Client: My target is a thioesterase from Bacteroidota, possibly just one domain of it: MDIKEVLKKFKYKTEIPIRFSDMDMFGHANNAVYLTYFEQARSNYWKDIIKWDWKKTGIIVAKAEVNYIKPIVLDEQIIAYVKTSRLGNSSWDIEYVLVCINEDETESLRTHGKSVQVAIDYQTNKPTPIPAEERYLMKNYDDIWLNEV

The starting design is a 93-residue minibinder: NEEDEELREAIILRIAELIAKFVADPASFDEIKPEFADLVEQLAELEGLTVEAVEPGYSEDLGGPYIEALLTRKSDGSKVVWVKYKDDPELHQ

Modelled complex:
């Protein structure tokens, strides 16, 4: 995997704070907490770019998959790259790439993954179409229209 | 192909409905498990995976109840984990 070529596909990035409580007794991030790093990255992306209206529409993560490449350790500076990679009517895919920023400012791969989200109508507790504004923002920001046309 | 994409979407949406029921009432896991496990197996087949286990879990960091599936990739025998849960904005703010 050429990390520079992979990262060119992403427009959004955010720093992920690594906490002492994330570490096991060997100084490595616990496997379970990697999903929380994706969740933080997704939350930042939605706040900054998509402006998801949580009062109107809920979200179920129907699937989250994590691929562990190299352990994250406490003193690393971790950047998460996030993009929406597929838009269906009620579901959409988000891809994640977590890198460590080295002292020479190069980036080294730690983790990559994917999640599938479904928009939920709070009143019926059933899937509902992705709200039009949020769909447009994801589609436009991550250039998904190129894959649909 | 288009038929596989339509089937995948239907499976994903039904899984989401079952997750919503489970999160609202975790005691319902035994009730939903047969259908949920079948849907996960269908999704896994579309992705070239074999399902090993489907179990409930709880994580404060993930906003509470979740369901975990343990899978094996048919092509190389590697292990895959799928997690399914309700996204909770209050735990991210």
């Amino acid at each position: 995997m050429d990390i520079k070529e992979v990262l060119k596909k992403f427009k959004y990035k955010t720093e992920i704070p690594i906490r002492f409580s994330d570490m096991d007794m060997f100084g490595h991030a616990n496997n379970a907490v990697y999903l929380t790093y994706f969740e933080q990255a997704r939350s930042n992306y939605w706040k900054d770019i998509i402006k998801w209206d949580w009062k109107k529409t809920g979200i179920i993560v129907a699937k989250a998959e994590v691929n562990y490449i190299k352990p994250i350790v406490l003193d690393e500076q971790i950047i998460a790259y996030v993009k929406t990679s597929r838009l269906g009517n009620s579901s959409w895919d988000i891809e994640y790439v977590l890198v460590c920023i080295n002292e020479d400012e190069t980036e080294s791969l730690r983790t990559h993954g994917k999640s599938v989200q479904v928009a939920i109508d709070y009143q019926t507790n059933k899937p509902t179409p992705i709200p039009a504004e949020e769909r447009y923002l994801m589609k436009n920001y991550d250039d998904i229209w190129l894959n649909e046309v | 192909n288009e038929e596989d994409e339509e089937l995948r979407e239907a499976i994903i949406l039904r899984i989401a409905e079952l997750i919503a029921k489970f999160v609202a009432d975790p005691a319902s896991f035994d009730e939903i498990k047969p259908e949920f496990a079948d849907l996960v197996e269908q999704l896994a087949e579309l992705e070239g995976l074999t399902v090993e286990a489907v179990e409930p879990g709880y994580s404060e960091d993930l906003g509470g109840p979740y369901i975990e599936a343990l899978l094996t990739r048919k092509s190389d025998g590697s292990k895959v984990v799928w997690v399914k849960y309700k996204d909770d904005p209050e735990l991210h703010q």

How does it sit?

Consultant: All structures and binding effects here are computed, so they are plausible but unmeasured. The binder's third strand pairs with a target strand, V83 and Y85 making backbone hydrogen bonds to target A64 and V61. Its first helix lies across the target's sheet, over I60, A62, V116 and V118. The binder's closing loop, from D87 onward, meets target E39, R42 and W54. Substitutions always refer to the binder.

Client: What does a mutant with L13->N, A20->V and D87->E do?

Consultant: It is predicted to strengthen binding and becomes the best design so far. In the closing loop, the longer E87 keeps the salt bridge to target R42 and also reaches target W46. On the first helix, V20 extends from target I60 to I120 and N125, while N13 gives up target S90 and V118. Fuller packing at 20 and 87 may explain the gain, but the three effects cannot be separated.

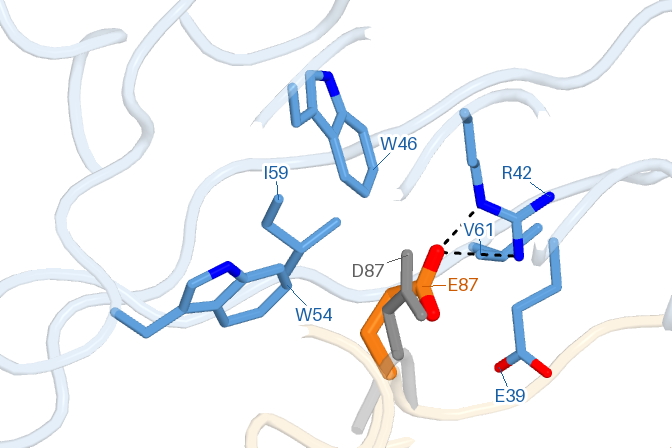
D87->E beside target E39, R42, W46 and W54, with the old side chain gray, the new one orange and target residues blue. Each close-up shows one of several predicted models, with close polar atoms joined by dashes; the description keeps to bonds found in a majority of the models.

Client: Building on that, what about E5->M, E47->Q and K86->R?

Consultant: Computed binding goes down, so these are dropped. M5, on the first helix, loses the salt bridge to target R86. Q47, on the second, has only a hydrogen bond to target K63 in place of a salt bridge. The binder's R86 rests on target I60 just as lysine does, making the lost charge pairs the likelier cause.

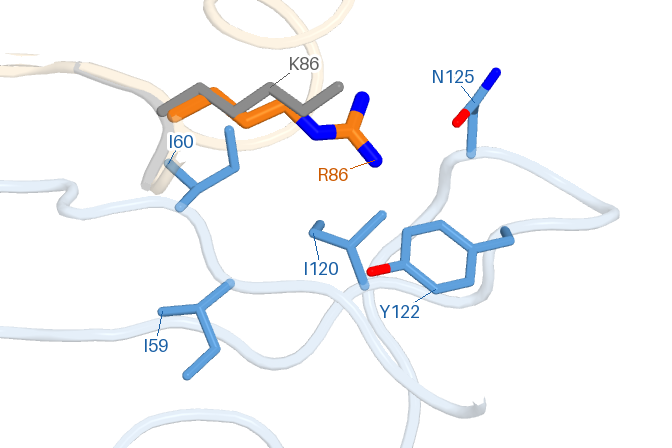
K86->R with target I59, I60, I120 and Y122.

Client: And E9->Q with E87->K?

Consultant: That mutant is predicted to weaken binding sharply. E9, on the first helix, hydrogen-bonds to the backbone of target N89, S90 and S91, whereas Q9 hardly reaches them. K87 pairs with target E39, but puts a positive charge beside target R42 and loses side-chain contact with target W46 and V61. Either substitution could contribute.

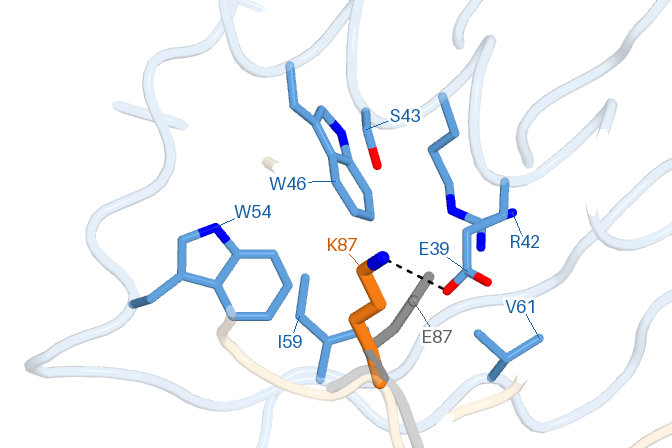
E87->K among target E39, R42, W46, W54 and V61.

Client: How do I15->M and L62->Y fare?

Consultant: The pair is computed to be unfavorable. M15 only grazes target A62, as isoleucine does, and loop residue Y62 lies against target L35 like the leucine it replaces. Binder E9 loses some packing on target G88 and N89, but the contacts offer no clear explanation.

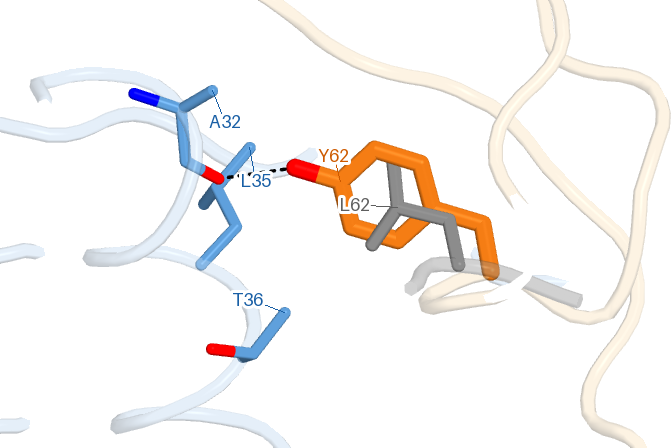
L62->Y near target A32, L35 and T36.

Client: What happens with E87->R and L91->S?

Consultant: They are predicted to diminish binding. R87 forms a salt bridge with target E39 but gives up the one with target R42, along with packing on target W46 and V61. Nearby, S91 loses leucine's faint contact with the target. Both mutants with a positive residue at 87 fall behind, which suggests that glutamate suits this spot, though neither substitution comes alone.

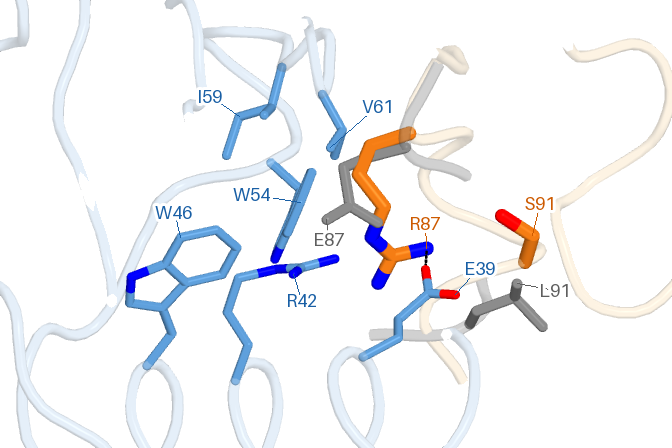
E87->R and L91->S with target E39, R42, W46 and W54.

Client: What about E17->D and L43->E?

Consultant: Computed binding stays about level, and the best design so far stands. D17 trades packing on target P127 for a salt bridge to target K126, and E43, on the second helix, gains one to target K63. Water may compete for these charges, and binder I12 also loses contact with target A62.

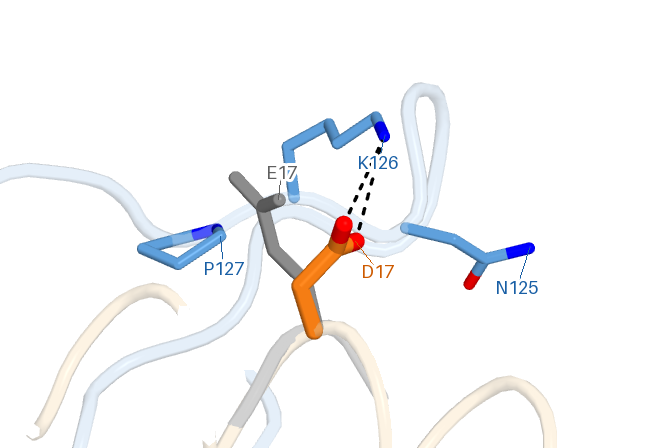
E17->D beside target N125, K126 and P127.

Client: And L91->D with H92->L?

Consultant: This mutant is predicted to weaken binding. D91 brings an acid near target E39, where repulsion is plausible. L92 still packs against target W46 and W54, but loses histidine's side-chain hydrogen bond to target S43, and its backbone bond shifts from target K47 to S43. The loop may need better polar matching than this pair offers.

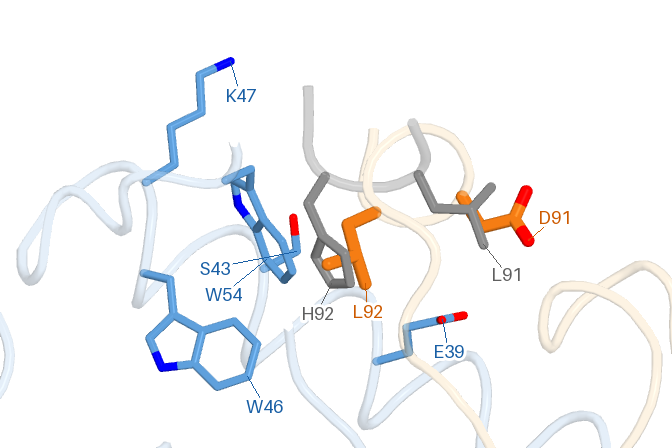
H92->L and L91->D with target E39, S43, W46, K47 and W54.

Client: What do V83->K and K86->L do?

Consultant: Computed binding goes down steeply, for reasons the contacts leave unclear. Both sit on the paired strand. K83 keeps the backbone bond to target A64 and the contact with target L35, while L86 still touches target I60. One possibility is that a charge is poorly accommodated against the nonpolar L35.

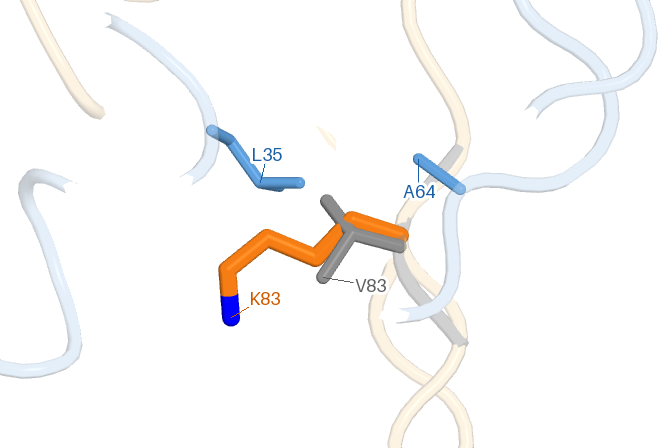
V83->K next to target L35 and A64.

Client: How about I12->L and Y66->I?

Consultant: These are predicted to boost binding, and both carry forward in the best design so far. On the first helix, L12 stays on target V116 but no longer touches target A62. Position 66, on the second strand, has no lasting target contact either way. The contacts do not account for the gain, which might reflect leucine's preference for helices or isoleucine's for strands.

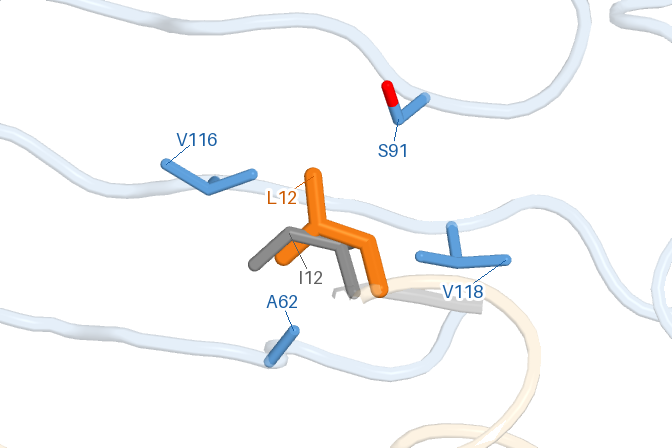
I12->L with target A62, S91, V116 and V118.

Client: From there, what about L12->K and Y85->F?

Consultant: The combination is computed to be strongly unfavorable. K12 sets a charge against the nonpolar target V116 and near the positive target R86, and binder R8 loses its salt bridge to target D93. F85 preserves strand pairing with target V61 but lacks the hydroxyl that bonds to target R42. Both are plausible costs, in unknown proportion.

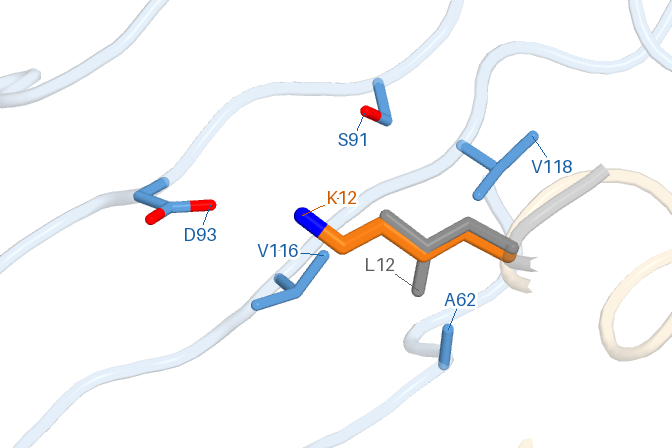
L12->K among target A62, S91, D93, V116 and V118.

Client: And K84->H with L91->R?

Consultant: Computed binding goes up, making this the best design so far. On the paired strand, H84 keeps the hydrogen bond to the backbone of target A62 and adds packing on target K63. R91 replaces a glancing contact with a salt bridge to target E39, and binder Q93 gains a backbone bond to target K47. The loop now offers opposite charges to both target E39 and R42, which probably helps, though H84 may share the credit.

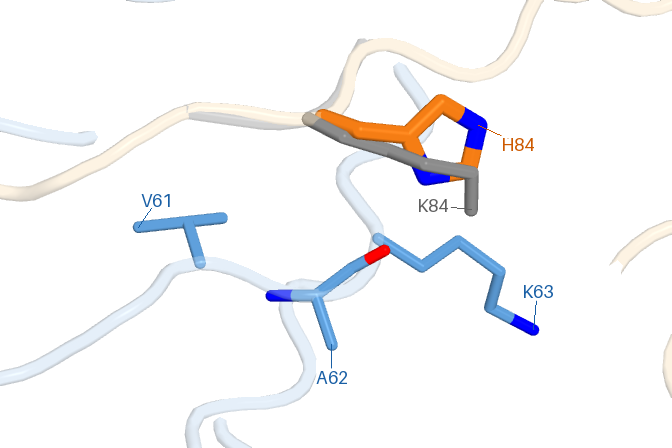
K84->H beside target V61, A62 and K63.

Client: On that design, what do E9->N and Q93->L do?

Consultant: They are predicted to leave binding about the same and are not kept. The shorter N9 loses glutamate's hydrogen bonds to target N89, S90 and S91, while binder N13 picks one up with target S90. The terminal L93 exchanges its bond to target K47 for packing on target W54. Either the gains offset the losses, or E9 matters less than its bonds suggest.

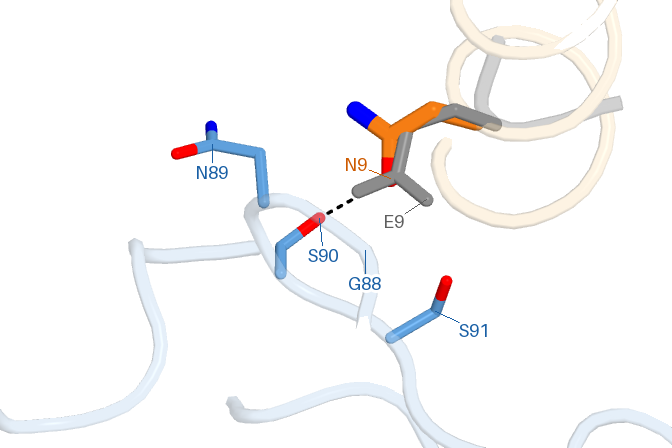
E9->N with target G88, N89, S90 and S91.

Client: What about V83->Y and K86->R?

Consultant: Computed binding hardly moves, so neither is adopted. Y83 retains the strand pairing and the contact with target L35, and adds packing on target A64. Binder R86 again lies on target I60, while H84 loses packing on target A62. Position 83 appears to have room for a large uncharged side chain.

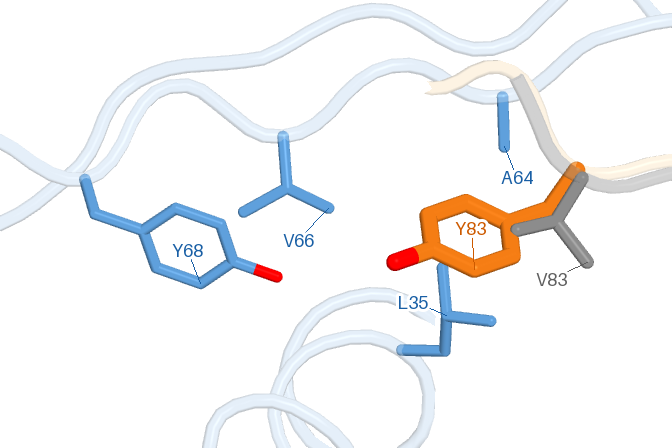
V83->Y with target L35, A64, V66 and Y68.

Client: How do E5->D and N13->L fare?

Consultant: This mutant is computed to be roughly neutral and is set aside. D5 preserves the salt bridge to target R86, and the restored L13 regains target S90 and V118, while binder E9 loses some packing. This hints that asparagine at 13 is not the main source of the first mutant's predicted gain.

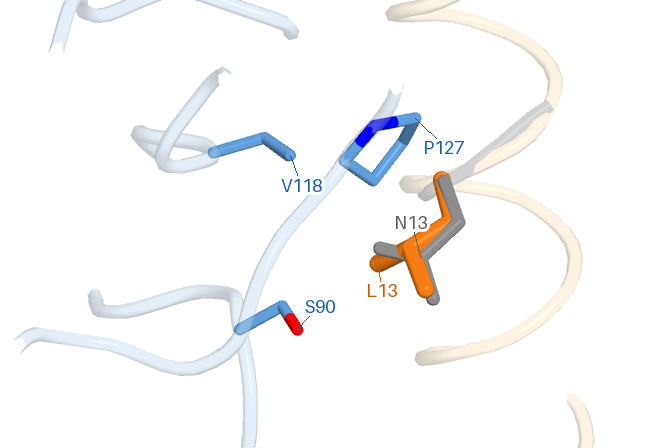
N13->L near target S90, V118 and P127.

Client: And L12->V with R73->L?

Consultant: Little change in binding is predicted, so the best design so far remains. V12 stays nonpolar and touches both target V116 and V118. L73, on the second strand, loses the salt bridge to target E65, while binder E9 gains one to target R86. The R73 pairing may be dispensable, or its loss compensated.

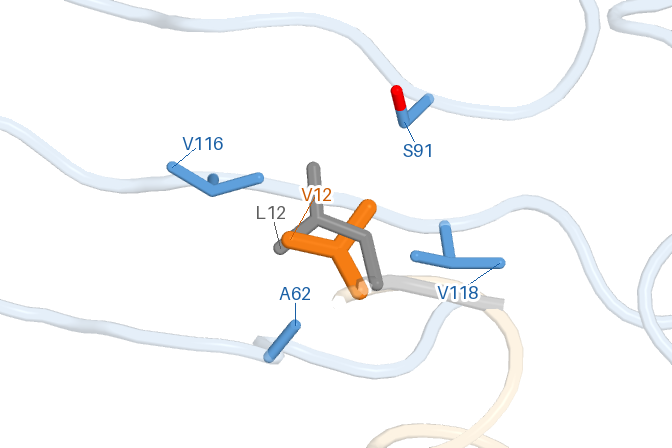
L12->V with target A62, S91, V116 and V118.

Client: Which design comes out best overall?

Consultant: The one carrying I12->L, L13->N, A20->V, Y66->I, K84->H, D87->E and L91->R. It has a confidently modelled interface and is predicted to bind far more strongly than the start: NEEDEELREAILNRIAELIVKFVADPASFDEIKPEFADLVEQLAELEGLTVEAVEPGYSEDLGGPIIEALLTRKSDGSKVVWVHYKEDPERHQ

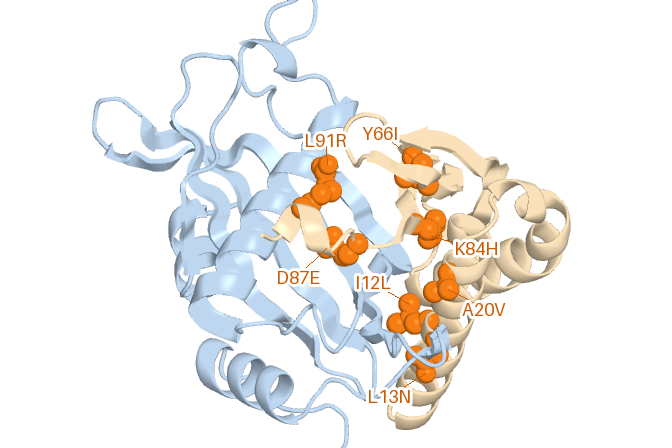
The final complex, target pale blue and binder pale orange, with side chains that differ from the start as orange spheres.

Client: What does this target want from a binder?

Consultant: The predictions favor a strand paired with target V61 and A64, and a helix presenting nonpolar residues at binder 12, 16, 19 and 20 to target V116, V118, I60 and I120. On the strand, they favor an uncharged residue at 83, histidine at 84 and tyrosine at 85, its hydroxyl reaching target R42. In the loop, they favor glutamate at 87 for target R42, arginine at 91 for target E39, and histidine at 92 against target S43, W46 and W54. Acids at binder 5 and 47 complement target R86 and K63.

Since every mutant combines substitutions, these preferences are inferences. The predictions argue against lysine at binder 12 or 83, a positive charge at 87, an acid at 91, and removing the hydroxyl at 85.